# Nanobody variants against a DUF2442 domain-containing protein

The target is a bacterial DUF2442 domain-containing protein.

Target sequence: MSKIHNIEAISFNQSHLILIVDGQTYDFPLVEISQKLAQANEKERIAYQISPSGYGIHWPLIDEDLSINGLLKTAEKLEISTVQQ

Starting nanobody, numbered sequentially: QLQLVESGGGLVQPGGSLRLSCEASGFISGIIVTYWYRQAPGKQRELVAFILKSGKTVYADSVKGRFTISRDNAKNTVYLQMNSLRPEDTAIYYCVTQIRRDEIPDHYWGKGTPVTVSS

Modelled complex:
Amino acid sequence: MSKIHNIEAISFNQSHLILIVDGQTYDFPLVEISQKLAQANEKERIAYQISPSGYGIHWPLIDEDLSINGLLKTAEKLEISTVQQ
Amino acid sequence: QLQLVESGGGLVQPGGSLRLSCEASGFISGIIVTYWYRQAPGKQRELVAFILKSGKTVYADSVKGRFTISRDNAKNTVYLQMNSLRPEDTAIYYCVTQIRRDEIPDHYWGKGTPVTVSS
Repeated sequence: MSKIHNIEAISFNQSHLILIVDGQTYDFPLVEISQKLAQANEKERIAYQISPSGYGIHWPLIDEDLSINGLLKTAEKLEISTVQQ
Repeated sequence: QLQLVESGGGLVQPGGSLRLSCEASGFISGIIVTYWYRQAPGKQRELVAFILKSGKTVYADSVKGRFTISRDNAKNTVYLQMNSLRPEDTAIYYCVTQIRRDEIPDHYWGKGTPVTVSS
């Protein structure tokens, strides 16, 4: 049985992505996850599509795709990187 | 097909309280999340809080502990209780909903309700 994510909310605050997935809340600086999103305007950022399985998010106006597993790995790395520096 | 009406804004002294209301009408069965955003003159719009259909809430750090978002499903209304108000909370407050009828979400914005916190 493959794991499929439950993407409960996607929102933006300043240059951060606020993501609720599988009951957990994540706050990503956009520059850490996507230069296209970091440089995008509000209309481009909110025009996204969630994959039916919940594995990823697509932004058609800026041709960006982010996988949830990739974002979760980035969240783990950022915490590890902060501590090690 | 969805209309949002904010109310409850006004002028209040620092340390005071206000309760904002966002009443939804029309196609409300598709609402999955309701946000409060605010925008002060000359600043970027910023997230204040949001509430999921499940009832889970998220707050911006700047308002955590002072603001409470809640929902009354019988009235199709989301509230923002704002306590211990500061001049920095002065802004136009917008109610925003996301509706998901398929894989593509739609966002609906209210007109905004101004809040001024001044001594």

All structures, and all judgments of whether a mutation helps, harms or preserves binding, are computed rather than measured.

## Trial 1: P105V

Binder P105 lies in CDR3, and its contacts are unknown because the starting design cannot be placed reliably on the target. P105V is predicted to strengthen binding and becomes the running best. Valine rests against target Y48 and I50, a hydrophobic contact that may anchor the loop.

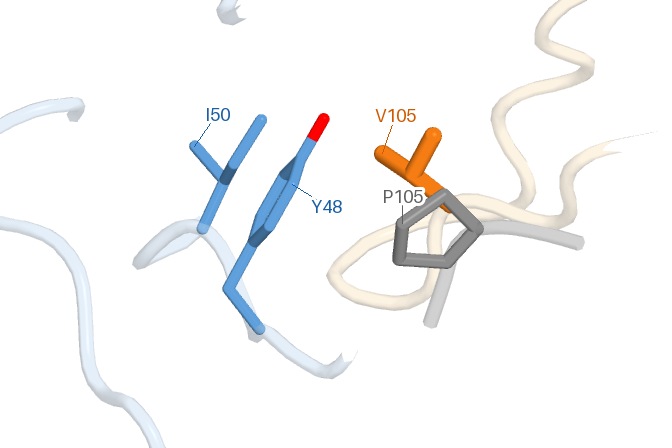
P105V beside target Y48 and I50, with the old side chain gray, the new one orange and target residues blue. These views use one predicted model apiece and draw its polar contacts as dashes; a bond that most other predictions lack is treated as absent in the text.

## Trial 2: K56S

In CDR2, K56 hydrogen-bonds to target T25 and the backbone of G23. If K56S is made, binding is likely to be better, so it is carried forward. Serine makes no lasting contact, while binder V33 now meets target A9. A small shift in seating may outweigh the lost bonds.

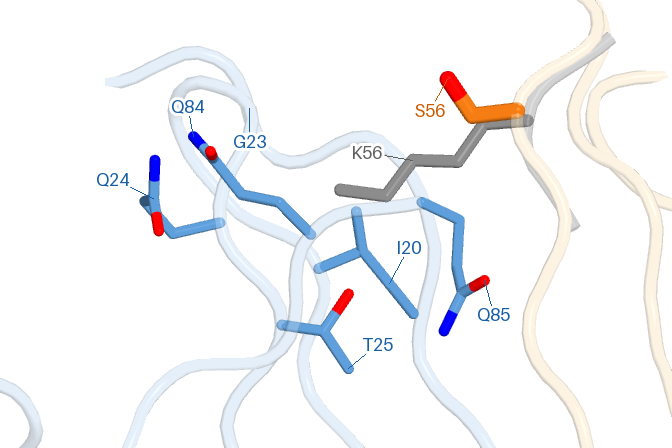
K56S near target I20, G23, Q24 and T25.

## Trial 3: V105P

This reversion removes the valine lying against target Y48 and I50. The resulting interface is likely far worse than that of the running best. No dependable binding position remains, suggesting that this version of CDR3 relies on valine's packing.

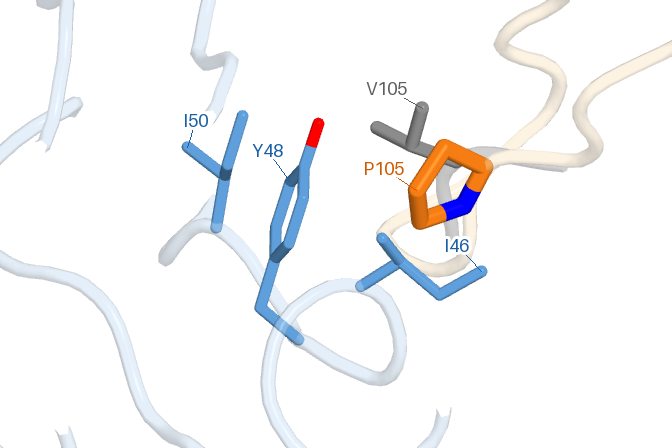
V105P beside target I46, Y48 and I50.

## Trial 4: E103G

In CDR3, E103 touches target P52 and shares a backbone hydrogen bond with target I50. Probably, E103G leaves the nanobody binding far less tightly, and it is dropped. The model finds no convincing placement, so there are no new contacts to explain the loss.

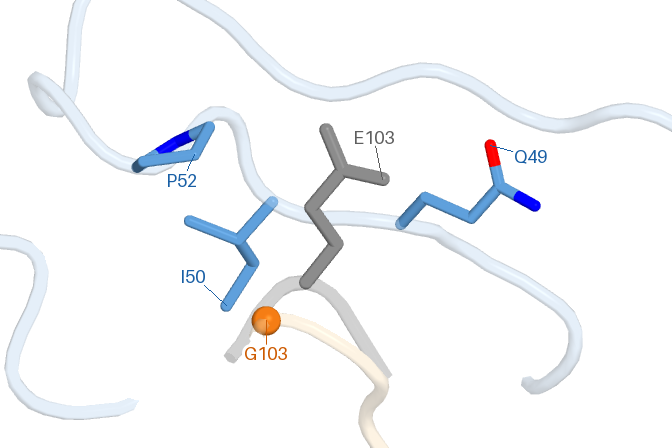
E103G beside target Q49, I50 and P52.

## Trial 5: V33I+V58Y+E103G

V33 in CDR1 contacts target A9, V58 in CDR2 grazes target T25, and E103 meets target I50 and P52. This variant's affinity probably rises above the running best, and all three mutations are kept.

I33 stays on target A9, Y58 spreads across target I18, T25 and Q84, and G103 has no consistent partner. Binder F50 and R100 gain contacts, while Y37, Q98 and I104 lose some. The tyrosine ring plausibly covers the target's strands better than valine, though no mutation can be credited alone.

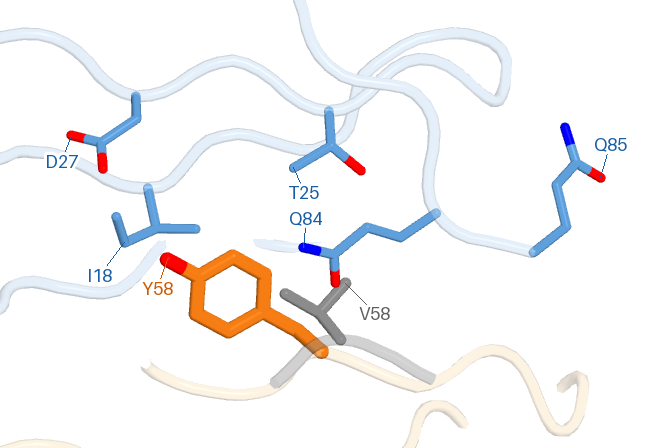
V58Y near target I18, T25, D27 and Q84.

## Trial 6: F50M+R100M+V105M

F50 in CDR2 sits on target A9 and I20. In CDR3, R100 bonds to the target backbone at I7 and E8 and leans on I50, while V105 covers target Y48 and I50. The three mutations are predicted to weaken binding greatly and are discarded. No reliable complex emerges. Flexible methionines may replace these shapes and hydrogen bonds poorly, but their effects cannot be separated.

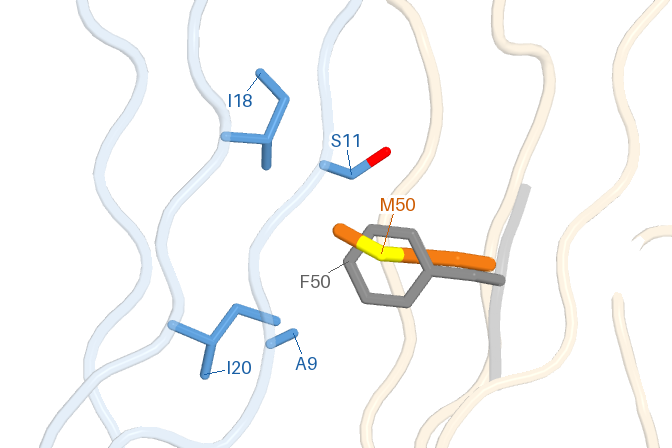
F50M near target A9, S11, I18 and I20.

## Trial 7: I32K+V105P

I32 in CDR1 brushes target E8, and V105 contacts target Y48 and I50. With I32K+V105P, binding is likely to be comparable, so the running best stands.

K32 finds no stable partner, and P105 retains only target Y48. Binder D102 and I104 now engage target Q49, perhaps compensating. Unlike in trial 3, proline is tolerated, so its effect appears to depend on the surrounding sequence.

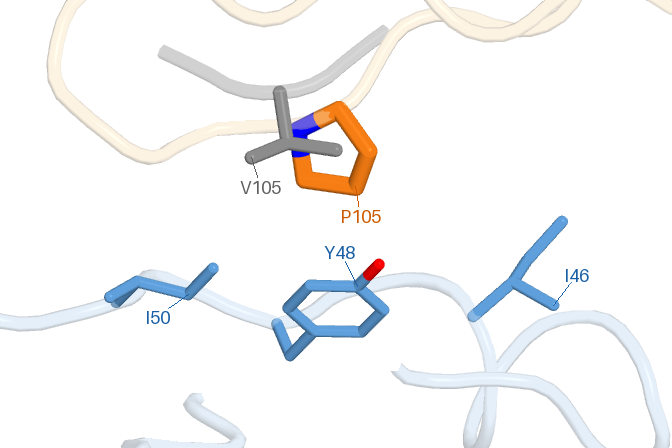
V105P with target I46, Y48 and I50.

## Trial 8: Y35W+T57R+Y58L

Y35 in CDR1 touches target S11 and bonds to the I10 backbone. In CDR2, T57 skims target Q84, and Y58 covers target I18, T25 and Q84. The new interface likely matches that of the running best, which is retained.

W35 hydrogen-bonds to target S11, whereas R57 and L58 make only glancing contacts. New bonds from binder Y37 and R45 to target F12 and Q14, respectively, may offset the thinner packing.

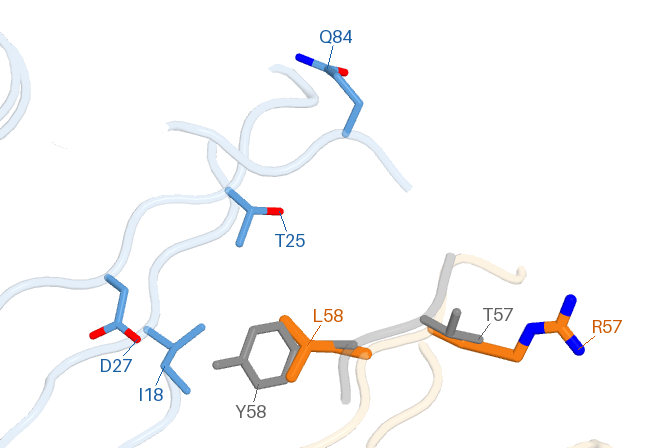
Y58L and T57R near target I18, T25, D27 and Q84.

## Trial 9: V105L

This mutation lengthens the side chain facing target Y48 and I50. V105L probably leaves the nanobody binding far less tightly and is not kept. The variant has no well-defined position on the target. Leucine's shape may fit poorly here, though no contacts are available to confirm it.

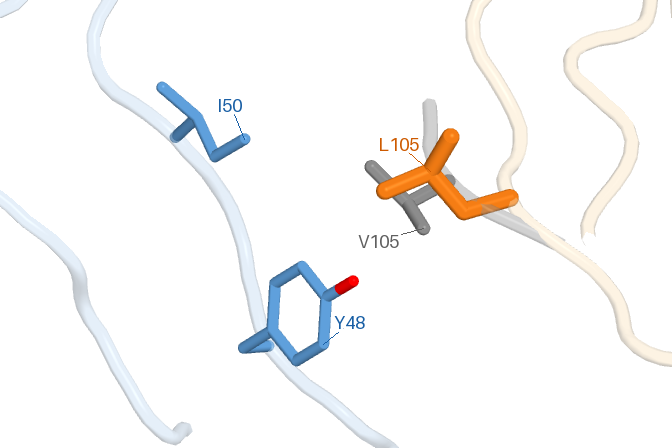
V105L beside target Y48 and I50.

## Trial 10: I32K+Q98V

I32 lightly touches target E8, and Q98 in CDR3 hydrogen-bonds to target Y48. The variant's affinity probably sinks below the running best, and the pair is dropped.

K32 again lacks a partner, V98 only grazes target Y48, and binder R100 loses its bond to target E8. Since I32K was tolerated in trial 7, losing glutamine's hydrogen bond is the likelier cause, although it is not isolated.

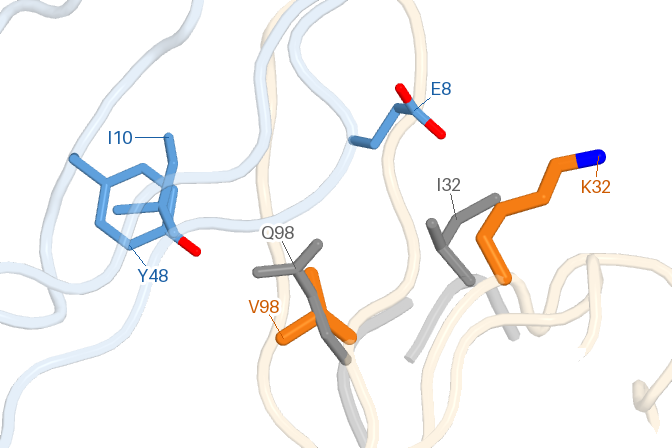
Q98V and I32K near target E8, I10 and Y48.

## Trial 11: Y58Q

Y58 lays its ring over target I18, T25 and Q84. Y58Q is predicted to weaken binding, so tyrosine stays. Glutamine holds only target T25, and binder F50 leaves target A9. Contacts gained elsewhere apparently cannot replace the broad aromatic surface.

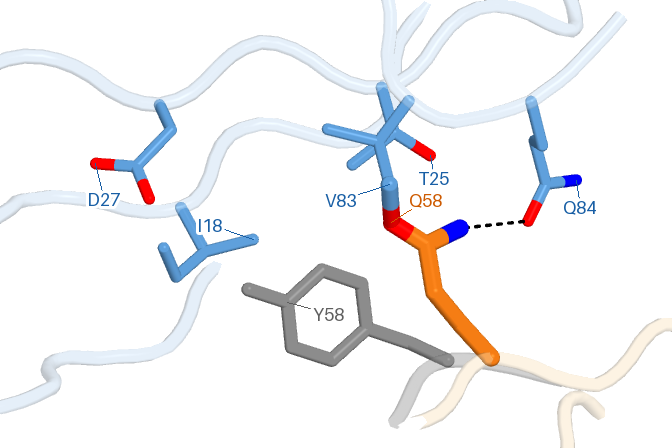
Y58Q near target I18, T25, V83 and Q84.

## Trial 12: Y58L

An aliphatic side chain now replaces the same ring on target I18, T25 and Q84. If Y58L is made, binding is likely to be poorer, and the running best is unchanged. Leucine scarcely reaches those residues, suggesting that hydrophobicity alone is insufficient and that its companion mutations compensated in trial 8.

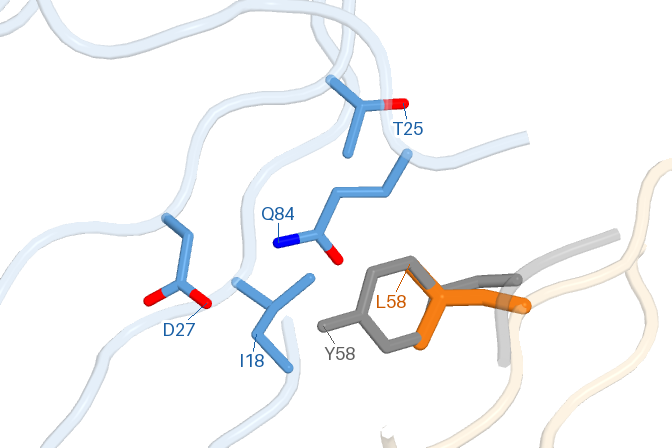
Y58L near target I18, T25, D27 and Q84.

## Trial 13: Y58N

Here a short amide replaces the tyrosine spanning target I18, T25 and Q84. The interface is likely far worse than that of the running best, which stays. Asparagine merely brushes target I18 and T25. Being both small and polar may explain why it fares worse than glutamine or leucine.

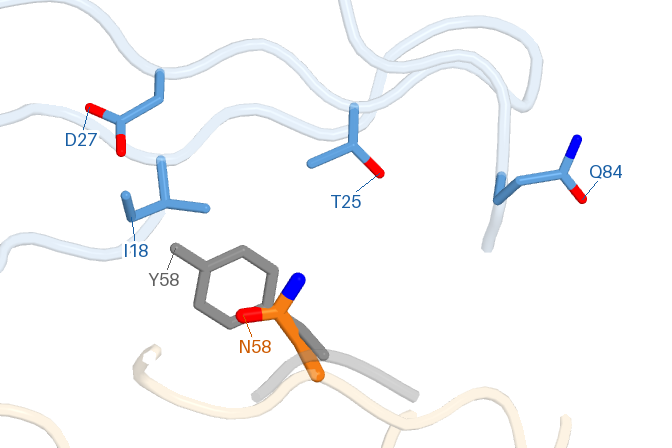
Y58N near target I18, T25, D27 and Q84.

## Trial 14: S56K+V105P

Both mutations restore starting residues. S56 has no regular partner, while V105 contacts target Y48 and I50. Probably, the pair leaves the nanobody binding more tightly, and it becomes the running best.

K56 lies along target I20 and bonds to the G23 backbone. P105 keeps target Y48, and binder D102 and I104 engage target Q49. Trial 7 shows similar CDR3 contacts without a gain, so lysine's reach may make the difference, although that trial also carries I32K.

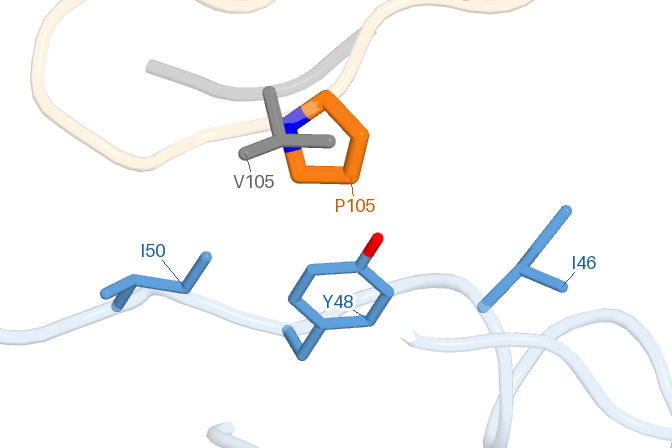
V105P alongside target I46, Y48 and I50.

## Trial 15: G103N+I104T

In the running best, G103 now shares a backbone hydrogen bond with target I50, and its CDR3 neighbor I104 rests on target Q49. The variant's affinity probably falls below the running best, so neither mutation is kept.

N103 preserves the backbone bond, but T104 only skims target Y48 and Q49. Binder D102 and R100 lose their bonds to target Q49 and I7, respectively, suggesting a less well seated loop.

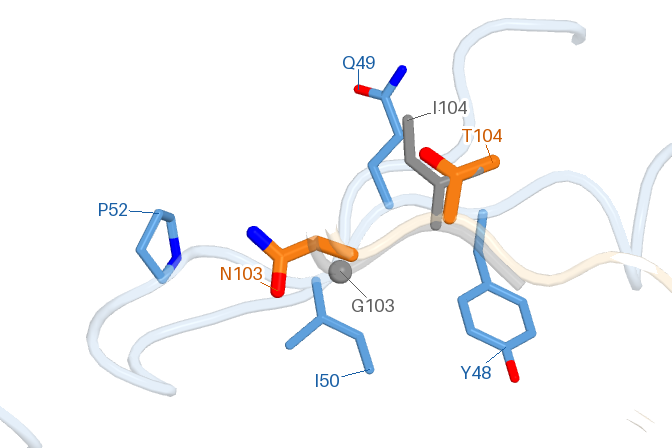
G103N and I104T near target Y48, Q49, I50 and P52.

## Trial 16: R100G+G103K+P105T

R100 bonds to the target I7 backbone and touches target I50, G103 pairs with the I50 backbone, and P105 contacts target Y48. Together the mutations are predicted to weaken binding greatly, and they are discarded.

T105 adds a bond to the target Y48 backbone, but G100 loses contact, K103 touches only faintly, and binder D102 releases target Q49. Losing several loop anchors at once probably outweighs the new bond.

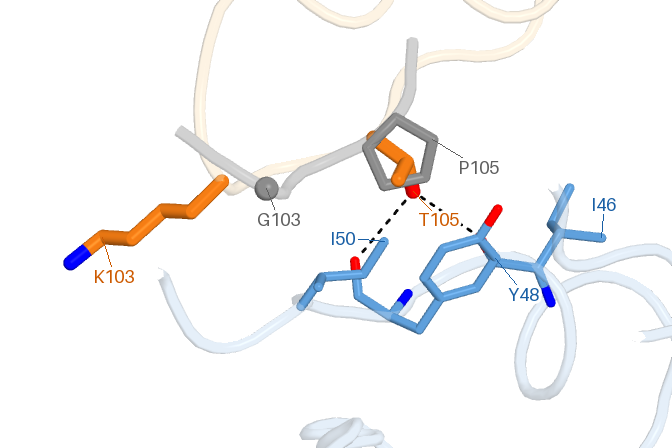
G103K and P105T near target I46, Y48 and I50.

## The best design and what the target wants

The best design comes from trial 14. It differs from the start by V33I+V58Y+E103G and is predicted to bind far better, with moderate confidence in the modelled interface.

Final sequence: QLQLVESGGGLVQPGGSLRLSCEASGFISGIIITYWYRQAPGKQRELVAFILKSGKTYYADSVKGRFTISRDNAKNTVYLQMNSLRPEDTAIYYCVTQIRRDGIPDHYWGKGTPVTVSS

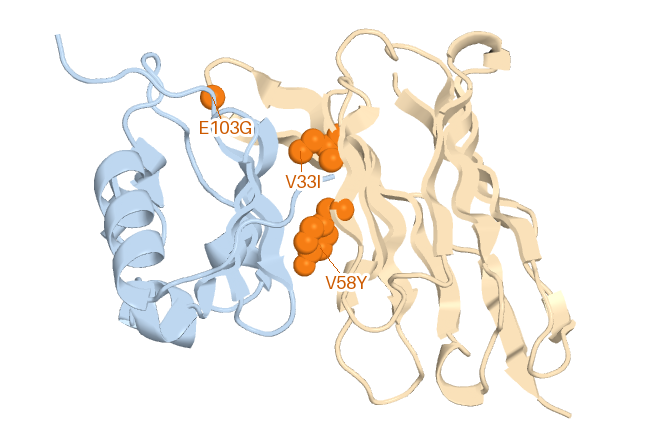
The final complex, with the target pale blue, the binder pale orange and the V33I+V58Y+E103G side chains as orange spheres.

The predictions favor hydrophobic cover over the target's strands at A9, I18, I20 and T25, supplied by binder I33, F50, L52 and Y58. The clearest preference is for a large aromatic residue at 58 over glutamine, leucine and especially asparagine. Polar contacts surround this patch: binder Y35 with target S11, binder K56 with target G23, and, untested by mutation, framework L47 with target N13 and R45 in a salt bridge with target E42.

They also favor a CDR3 fitted against target Y48, Q49 and I50. Combined mutations suggest keeping a hydrogen-bonding side chain at binder position 98, arginine at 100, a hydrophobic residue at 104, and the backbone bonds at 102 and 103. Position 105 suits compact valine or proline, and leucine is best avoided. These preferences depend on context: K56, G103 and P105 each rank worse in an earlier background, yet all belong to the best predicted design.